Interviewer: The target is the ribonuclease P protein component from the Patescibacteria group: MLPRVNRLNKQKDFEAVFSRGKLKQDSFLLVRGLPNTYEFSRFGFIVSTRVSKKAVARNRLRRQMSEIIRINLKRIKKGFDIVLAARAKLVGVSYKEMEDVLLGLLKNMNIYV

The starting antibody Fv, with heavy (HC) and light (LC) chains each numbered sequentially, is: VH: QVQLVQSGAEVKKPGASVKVSCKASGYTFTDYYMHWVRQAPGQGLEWIGKIDPEDGETHFNQKFEDRATLTVDRSTSTVYMELSSLRSEDTAVYYCAKLQYGALDYWGQGTTVTVSS VL: DIQMTQSPSSLSASVGDRVTITCRTSGNVDGNLAWYQQKPGKAPKLLIYNADWLEDAVPSRFSGSGSGTDYTLTISSLQPEDFATYYCQHSDIDSVTFGGGTKVEIK

Folding the sequences together gives this model.
């Protein structure tokens, strides 16, 4: 489970990232990143009903993305608010493929080493 | 279910002020920005400003900065928009709308304000 | 502030037609663009946000596309209930800008 300090919980914080964050995306994921003023990065995960109408499936995707971040947290730069949003094509990909896509987008954003 | 219910139609004379209310329900009121948008007859949508219901902080379209006021009553989950020094060109339908993910996902029913002699 | 140019300003179409509306922005909005439908006497209704994300309960004949400064709303097979005015919108955290609108009329 991602540590509490690394969770982007407030909706208005999502809006700041959505409005001003730099965008990197492909056919599987959208990632927006925005510098913050903290000594840690915070992560928010979005899976809409258009990705899956099943709440269990949406929660599974959120947990998988959150786990990928948790495992790789030491390799992600501090001081960013980051929103990760699933696209429909992410449904049915393997955990390893999801990890490769997610970390690749963070690397292209220059926040993963 | 999210609802934004606005106060009724207003008729005002030039130079007067109008205060329109917007009562929110069905979501956590203080979590989301509330925006105000107007539409003059036969015209497009014009953004007036926004308020953060949590702390009352506001931002306005420069056009309205000197005449518009946004306030909040957290105990009733209600936002108020006041426009002063009214002119005939302020005749419009005024909407409140809730922001999520950069878009206005829920809108009030609109309040018609008519400014005439 | 980002300026939004919609085209066309109006169009006439028949039921079943494919309709395309464009929104050009004065600067890169990175997909932070929404589309609204408005019928006379009604509040606008959100159709699409984040350029190509369909709002819940919106029919799948509506789709959005585009990147950078060029965005498109498409109605794949126009229905009688789709005759309305359509607006694009971009928001910064501190401002909101709408396009001028596109009126879709029955031919």
């Amino acid at each position: 489970m991602l540590p509490r300090v690394n969770r982007l919980n407030k909706q208005k914080d999502f809006e700041a990232v959505f409005s001003r964050g730099k965008l990197k995306q492909d056919s599987f994921l959208l990632v927006r990143g925005l510098p913050n003023t903290y000594e840690f990065s915070r992560f928010g995960f979005i899976v809409s009903t258009r990705v899956s109408k099943k709440a269990v499936a949406r929660n599974r995707l959120r947990r998988q993305m959150s786990e990928i971040i948790r495992i790789n947290l030491k390799r992600i730069k501090k001081g960013f608010d980051i929103v990760l949003a699933a696209r429909a094509k992410l449904v049915g990909v393997s955990y390893k493929e999801m990890e490769d896509v997610l970390l690749g987008l963070l690397k292209n954003m220059n926040i993963y080493v | 279910q999210v609802q934004l219910v606005q106060s009724g139609a207003e008729v005002k004379k030039p130079g007067a002020s109008v205060k329109v209310s917007c009562k929110a329900s069905g979501y956590t009121f203080t979590d989301y920005y509330m925006h105000w948008v107007r539409q003059a007859p036969g015209q497009g949508l014009e953004w007036i400003g926004k308020i953060d219901p949590e702390d009352g902080e506001t931002h306005f379209n420069q056009k309205f900065e000197d005449r518009a006021t946004l306030t909040v009553d957290r105990s009733t989950s209600t936002v108020y928009m006041e426009l002063s020094s009214l002119r005939s060109e302020d005749t419009a339908v005024y909407y409140c709308a809730k922001l999520q993910y950069g878009a206005l996902d829920y809108w009030g029913q609109g309040t018609t304000v008519t400014v005439s002699s | 502030d980002i300026q939004m140019t919609q085209s066309p300003s109006s169009l006439s179409a028949s039921v079943g037609d494919r309709v395309t509306i464009t929104c050009r922005t004065s600067g890169n909005v990175d997909g932070n663009l929404a589309w609204y439908q408005q019928k006379p006497g009604k509040a606008p209704k959100l159709l699409i946000y984040n350029a190509d994300w369909l709002e819940d309960a919106v029919p799948s004949r509506f789709s959005g596309s585009g990147s950078g400064t060029d965005y498109t709303l498409t109605i794949s097979s126009l229905q009688p209930e789709d005759f309305a005015t359509y607006y694009c919108q971009h928001s910064d955290i501190d401002s909101v800008t709408f396009g001028g609108g596109t009126k879709v009329e029955i031919k």

Designer: Every structure and binding outcome here comes from a computer prediction, with nothing measured in the lab.

Interviewer: What does LC Asp92→Ser do?

Designer: Asp92 forms a salt bridge with the target's Arg20, and the predicted effect of replacing it is negative. Serine only grazes target Ser19, and LC Asp94 also loses its bridge to Arg20. That arginine seems to need acidic partners.

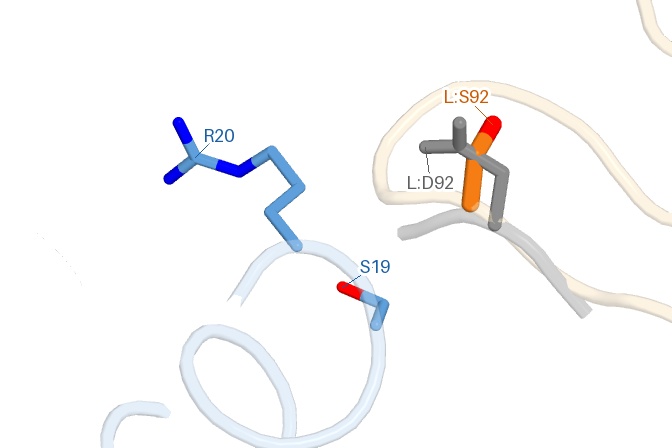
LC Asp92→Ser near target Ser19 and Arg20, with the old side chain gray, the new one orange and target residues blue. Each close-up shows one of several predicted models, with close polar atoms joined by dashes; the text follows the consensus of the predictions, so the two can differ.

Interviewer: And LC Ser91→Gly, next door?

Designer: Ser91 has only marginal contact with target Ser19. The calculation favors the swap, and this variant becomes the reference. Glycine makes the same faint contact, so the gain has no visible explanation, though extra backbone freedom might help.

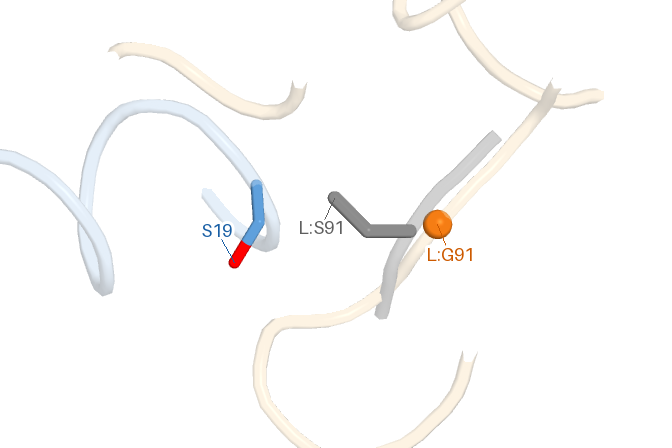
LC Ser91→Gly beside target Ser19.

Interviewer: How about HC Gln100→Tyr?

Designer: Gln100 brushes the target's Gln11 and Glu15. Tyrosine is disfavored by the calculation. Its larger ring adds no contact, while the backbone of LC Val58 loses a hydrogen bond to target Arg50, perhaps through a small shift of the whole antibody.

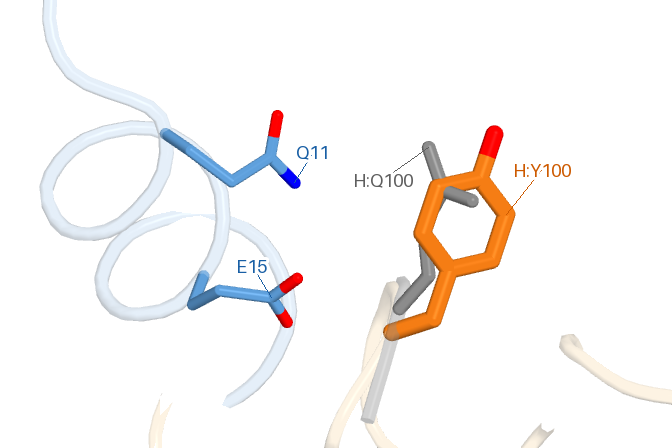
HC Gln100→Tyr with target Gln11 and Glu15.

Interviewer: What happens with LC Asn32→Lys?

Designer: Asn32 hydrogen-bonds to the backbone of target Ser19. The predicted effect is about neutral, so asparagine stays. Lysine keeps that bond and lies against target Ser19 and Arg32, but a positive charge near arginine may cancel the added packing.

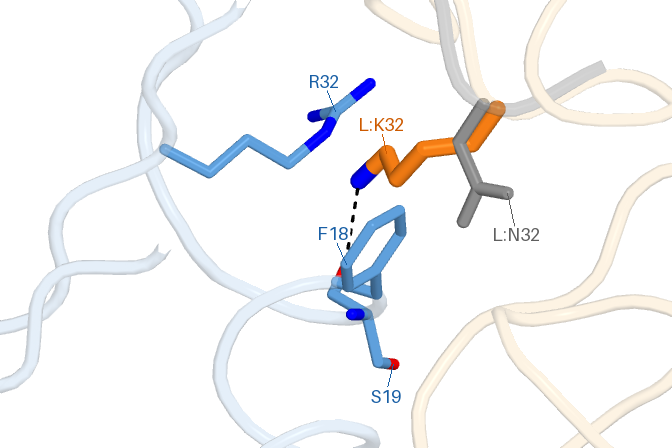
LC Asn32→Lys among target Phe18, Ser19 and Arg32.

Interviewer: Take HC Leu99→Asn / LC Asp30→Tyr together.

Designer: Leu99 skims target Glu15. Asp30 hydrogen-bonds to the backbone of target Leu23, and through its own backbone to target Arg32. This pair is strongly disfavored by the calculation. The antibody cannot be placed reliably, so there are no new contacts to interpret, and neither swap can be blamed alone.

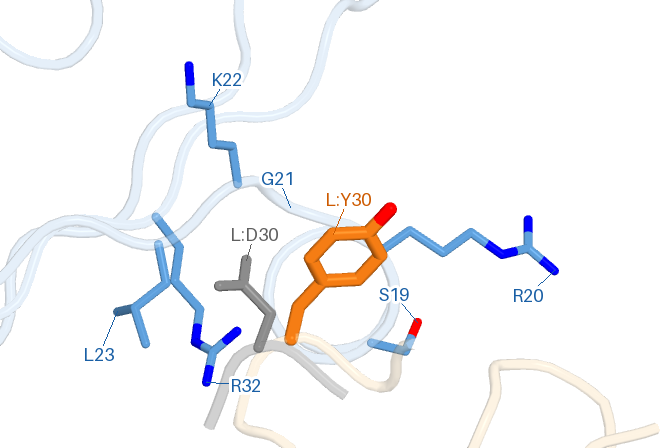
LC Asp30→Tyr near target Lys22, Leu23 and Arg32.

Interviewer: What about HC Gln100→Pro?

Designer: Glutamine has just those light contacts with target Gln11 and Glu15. The predicted effect is strongly negative, and the binding arrangement becomes uncertain. Proline may distort CDR-H3, where the backbones of neighboring Tyr101 and Gly102 hydrogen-bond to Glu15.

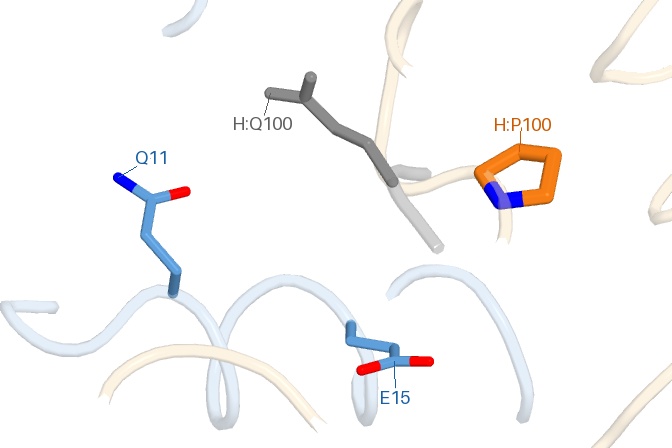
HC Gln100→Pro with target Gln11 and Glu15.

Interviewer: How does LC Asp30→Glu / LC Trp53→Phe fare?

Designer: Asp30 has its bonds to target Leu23 and Arg32, while Trp53 rests on target Leu30 and Ala85. The predicted effect is positive, and both swaps enter the reference. Glutamate preserves the bonds. Phenylalanine keeps the packing and adds target Arg87, so the smaller ring may fit better, though this variant alone cannot assign credit.

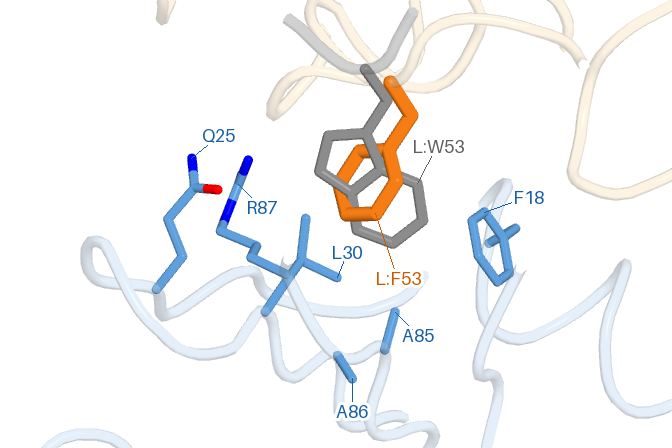
LC Trp53→Phe facing target Leu30, Ala85 and Arg87.

Interviewer: And reverting with LC Glu30→Asp?

Designer: Glu30 bonds to target Leu23 and Arg32. The calculation is essentially indifferent, and the reference keeps glutamate. Aspartate makes the same bonds, so either acid serves, which points to Phe53 as the source of the previous gain.

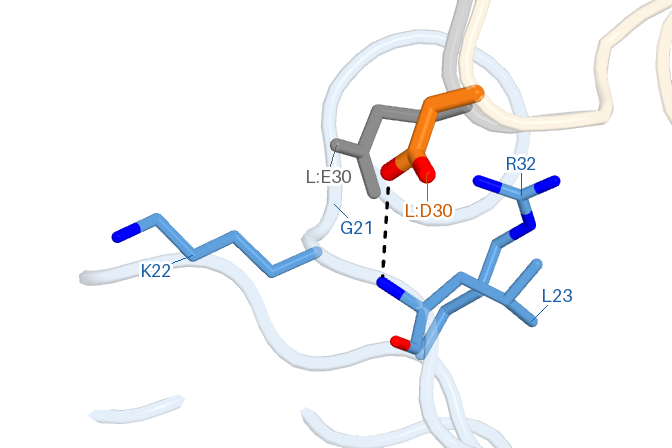
LC Glu30→Asp near target Leu23 and Arg32.

Interviewer: What comes of LC Leu54→Tyr?

Designer: Leu54 lies against target Arg50. The calculation disfavors this swap. Tyrosine still contacts the arginine, but the backbones of LC Glu55 and Val58 lose their hydrogen bonds to it. The ring probably disturbs how Arg50 sits against the loop.

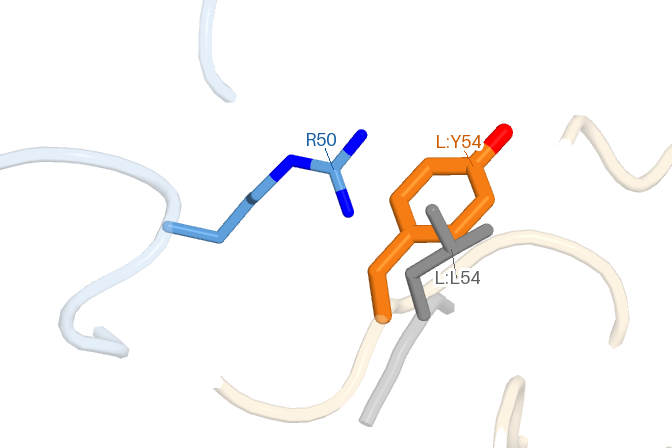
LC Leu54→Tyr beside target Arg50.

Interviewer: In CDR-H2, what does HC Asp52→Asn do?

Designer: Asp52 presses against target Lys12 and forms a salt bridge with it. Here the predicted effect is strongly negative. Asparagine hardly reaches the lysine, which also loses its bridge to HC Glu54 and its bond to the HC Thr30 backbone. New light-chain hydrogen bonds elsewhere don't compensate. Since the shape is nearly unchanged, the charge likely holds this cluster together.

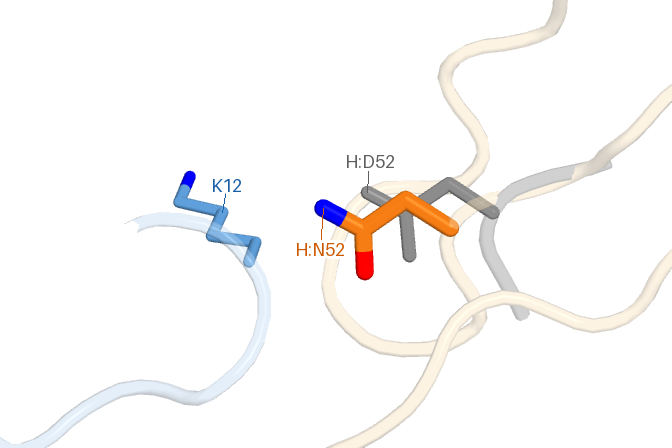
HC Asp52→Asn with target Lys12.

Interviewer: How about LC Gly31→Lys?

Designer: Gly31 just grazes target Arg32. Lysine is disfavored by the calculation. It gains packing with target Leu23 and Gln25 but brings its positive charge close to target Arg87, and the repulsion probably outweighs that gain.

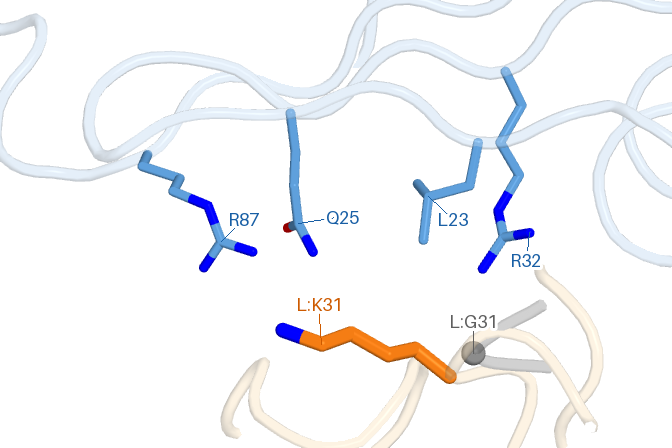
LC Gly31→Lys among target Leu23, Gln25, Arg32 and Arg87.

Interviewer: What about LC Asn50→Val / LC Leu54→Gln?

Designer: Asn50 sits against target Phe18 and hydrogen-bonds to target Arg32, while Leu54 contacts target Arg50. The calculation strongly disfavors the combination. Both new residues keep the packing, but valine's side chain cannot bond to Arg32. LC Glu30 also loses its bond to target Leu23, and LC Glu55 its bond to Arg50. Those losses plausibly matter, but the two swaps can't be separated.

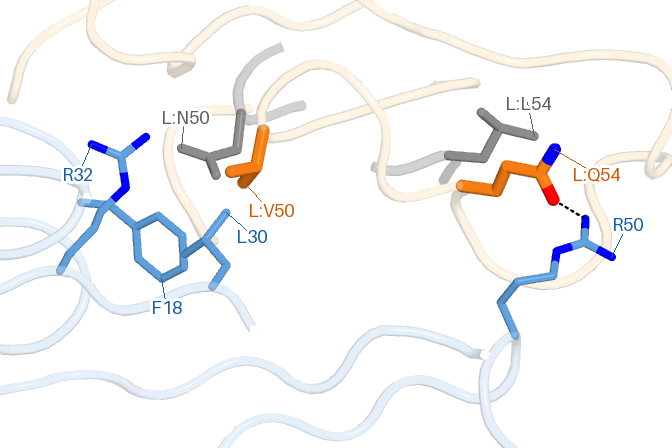
LC Asn50→Val / LC Leu54→Gln with target Phe18, Arg32 and Arg50.

Interviewer: And LC Leu54→Asp alone?

Designer: Again the starting point is leucine against target Arg50, and the predicted effect is negative. Aspartate makes a salt bridge with the arginine, yet the LC Val58 backbone bond disappears. Every variant replacing Leu54 loses backbone bonding to Arg50, suggesting that leucine helps position it.

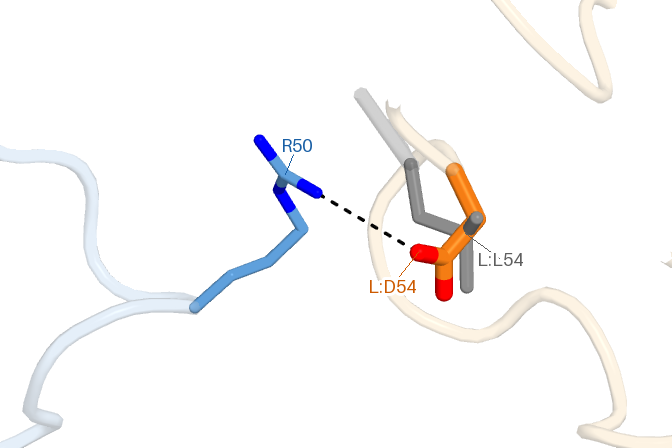
LC Leu54→Asp beside target Arg50.

Interviewer: In CDR-H1, how does HC Asp31→Leu / HC Tyr32→Lys do?

Designer: Both original residues nestle against target Gln11. Together the swaps are heavily disfavored by the calculation. Both replacements nearly lose touch with Gln11, and target Lys12 loses HC Thr30 and Glu54, though it gains a bridge to HC Asp55. Making this loop more positive near a lysine may be the trouble, but neither swap is isolated.

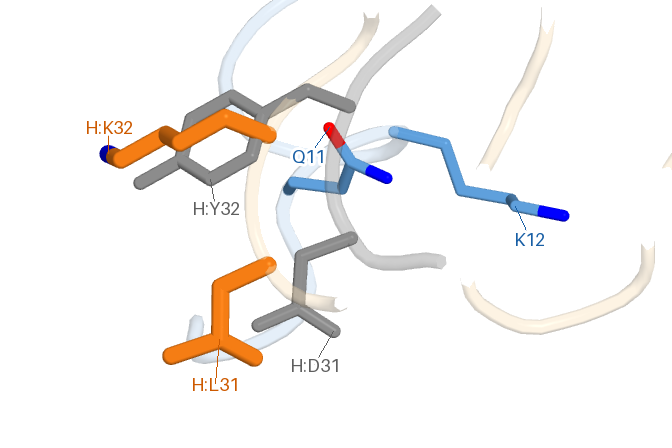
HC Asp31→Leu / HC Tyr32→Lys near target Gln11 and Lys12.

Interviewer: What happens with LC Glu55→Asp / LC Asp56→Ser?

Designer: The Glu55 backbone bonds to target Arg50, and Asp56 hydrogen-bonds to target Thr49. The predicted effect is negligible, leaving the reference unchanged. Only faint contacts remain at both positions, so these bonds appear dispensable, at least while LC Leu54 and Val58 still hold Arg50.

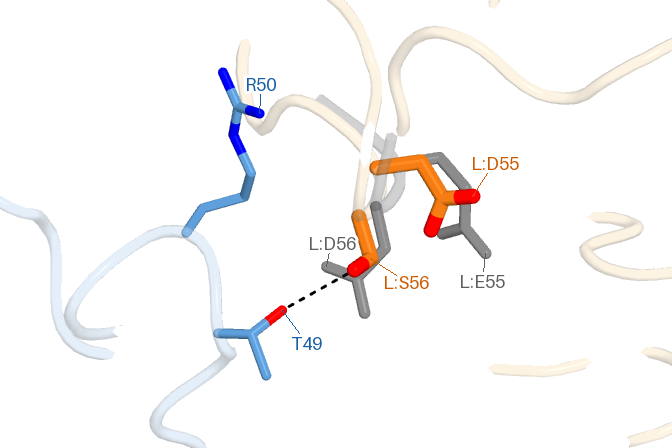
LC Glu55→Asp / LC Asp56→Ser with target Thr49 and Arg50.

Interviewer: What about HC Leu99→Arg?

Designer: In the current reference, Leu99 leans on target Glu15. Arginine is favored by the calculation and is carried forward. It keeps that packing and adds a salt bridge to Glu15 and a hydrogen bond to target Ser19, although the LC Ile93 backbone loses its bond to that serine. The positive charge probably helps because it meets an acid.

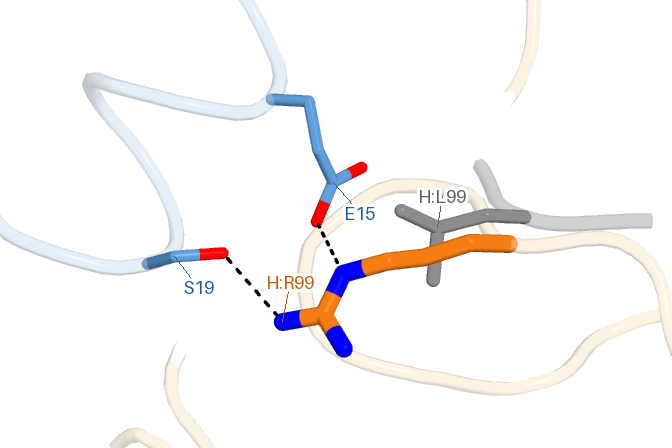
HC Leu99→Arg with target Glu15 and Ser19.

Interviewer: And HC Tyr101→Ile?

Designer: Tyr101 rests its ring against target Phe18 and Ile46, and its backbone bonds to target Glu15. For this swap the predicted effect is negative. Isoleucine retains the backbone bond but loses the packing, presumably because it is too short to reach that hydrophobic patch.

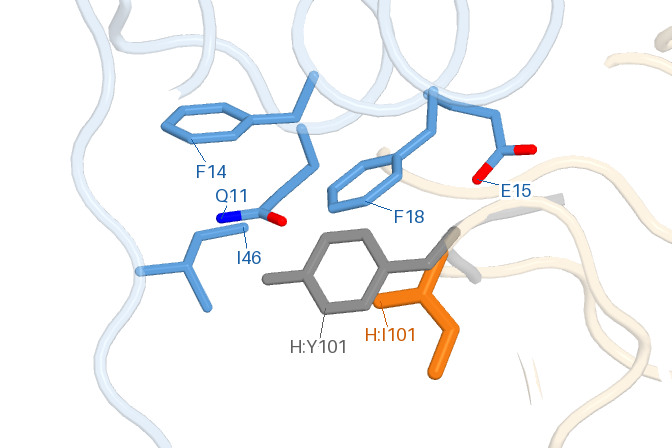
HC Tyr101→Ile near target Glu15, Phe18 and Ile46.

Interviewer: Which design comes out best overall?

Designer: The one carrying HC Leu99→Arg / LC Asp30→Glu / LC Trp53→Phe / LC Ser91→Gly. The calculation strongly favors it over the start, and its interface is modelled with confidence. Its sequence is: VH: QVQLVQSGAEVKKPGASVKVSCKASGYTFTDYYMHWVRQAPGQGLEWIGKIDPEDGETHFNQKFEDRATLTVDRSTSTVYMELSSLRSEDTAVYYCAKRQYGALDYWGQGTTVTVSS VL: DIQMTQSPSSLSASVGDRVTITCRTSGNVEGNLAWYQQKPGKAPKLLIYNADFLEDAVPSRFSGSGSGTDYTLTISSLQPEDFATYYCQHGDIDSVTFGGGTKVEIK

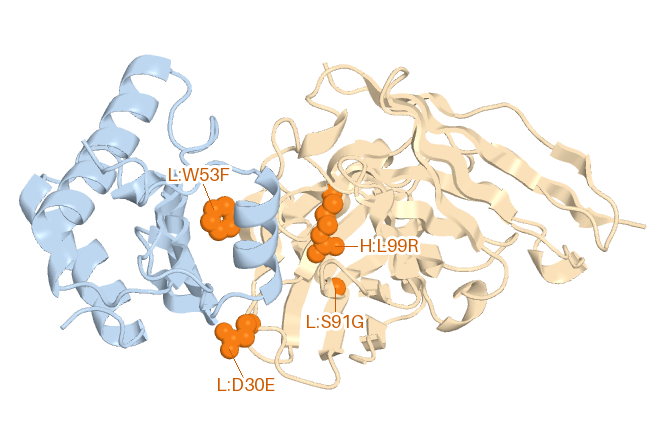
The whole final complex, with the target pale blue, the binder pale orange and side chains that differ from the start as orange spheres.

Interviewer: So what does this target want from a binder?

Designer: The predictions favor matching its charges site by site. Target Lys12 takes acids at HC 52 and 54, and target Arg20 takes them at LC 92 and 94. Target Glu15 is where a positive partner, HC Arg99, pays off, alongside the CDR-H3 backbone.

They also favor well-sized packing: HC Tyr101 reaching target Phe18 and Ile46, LC Phe53 over target Leu30, Ala85 and Arg87, and LC Leu54 against target Arg50. Glycine is preferred to serine at LC 91, and either acid works at LC 30. HC Asp31, HC Tyr32 and LC Asn50 look worth keeping, though that evidence comes from paired swaps. LC 32, 55 and 56 appear more tolerant.

The calculation argues against neutralizing HC Asp52 or LC Asp92, putting proline or tyrosine at HC 100, or placing lysine near target Arg87. It also argues against replacing LC Leu54, even for a new salt bridge, since an added contact can come at the expense of the bonds around it.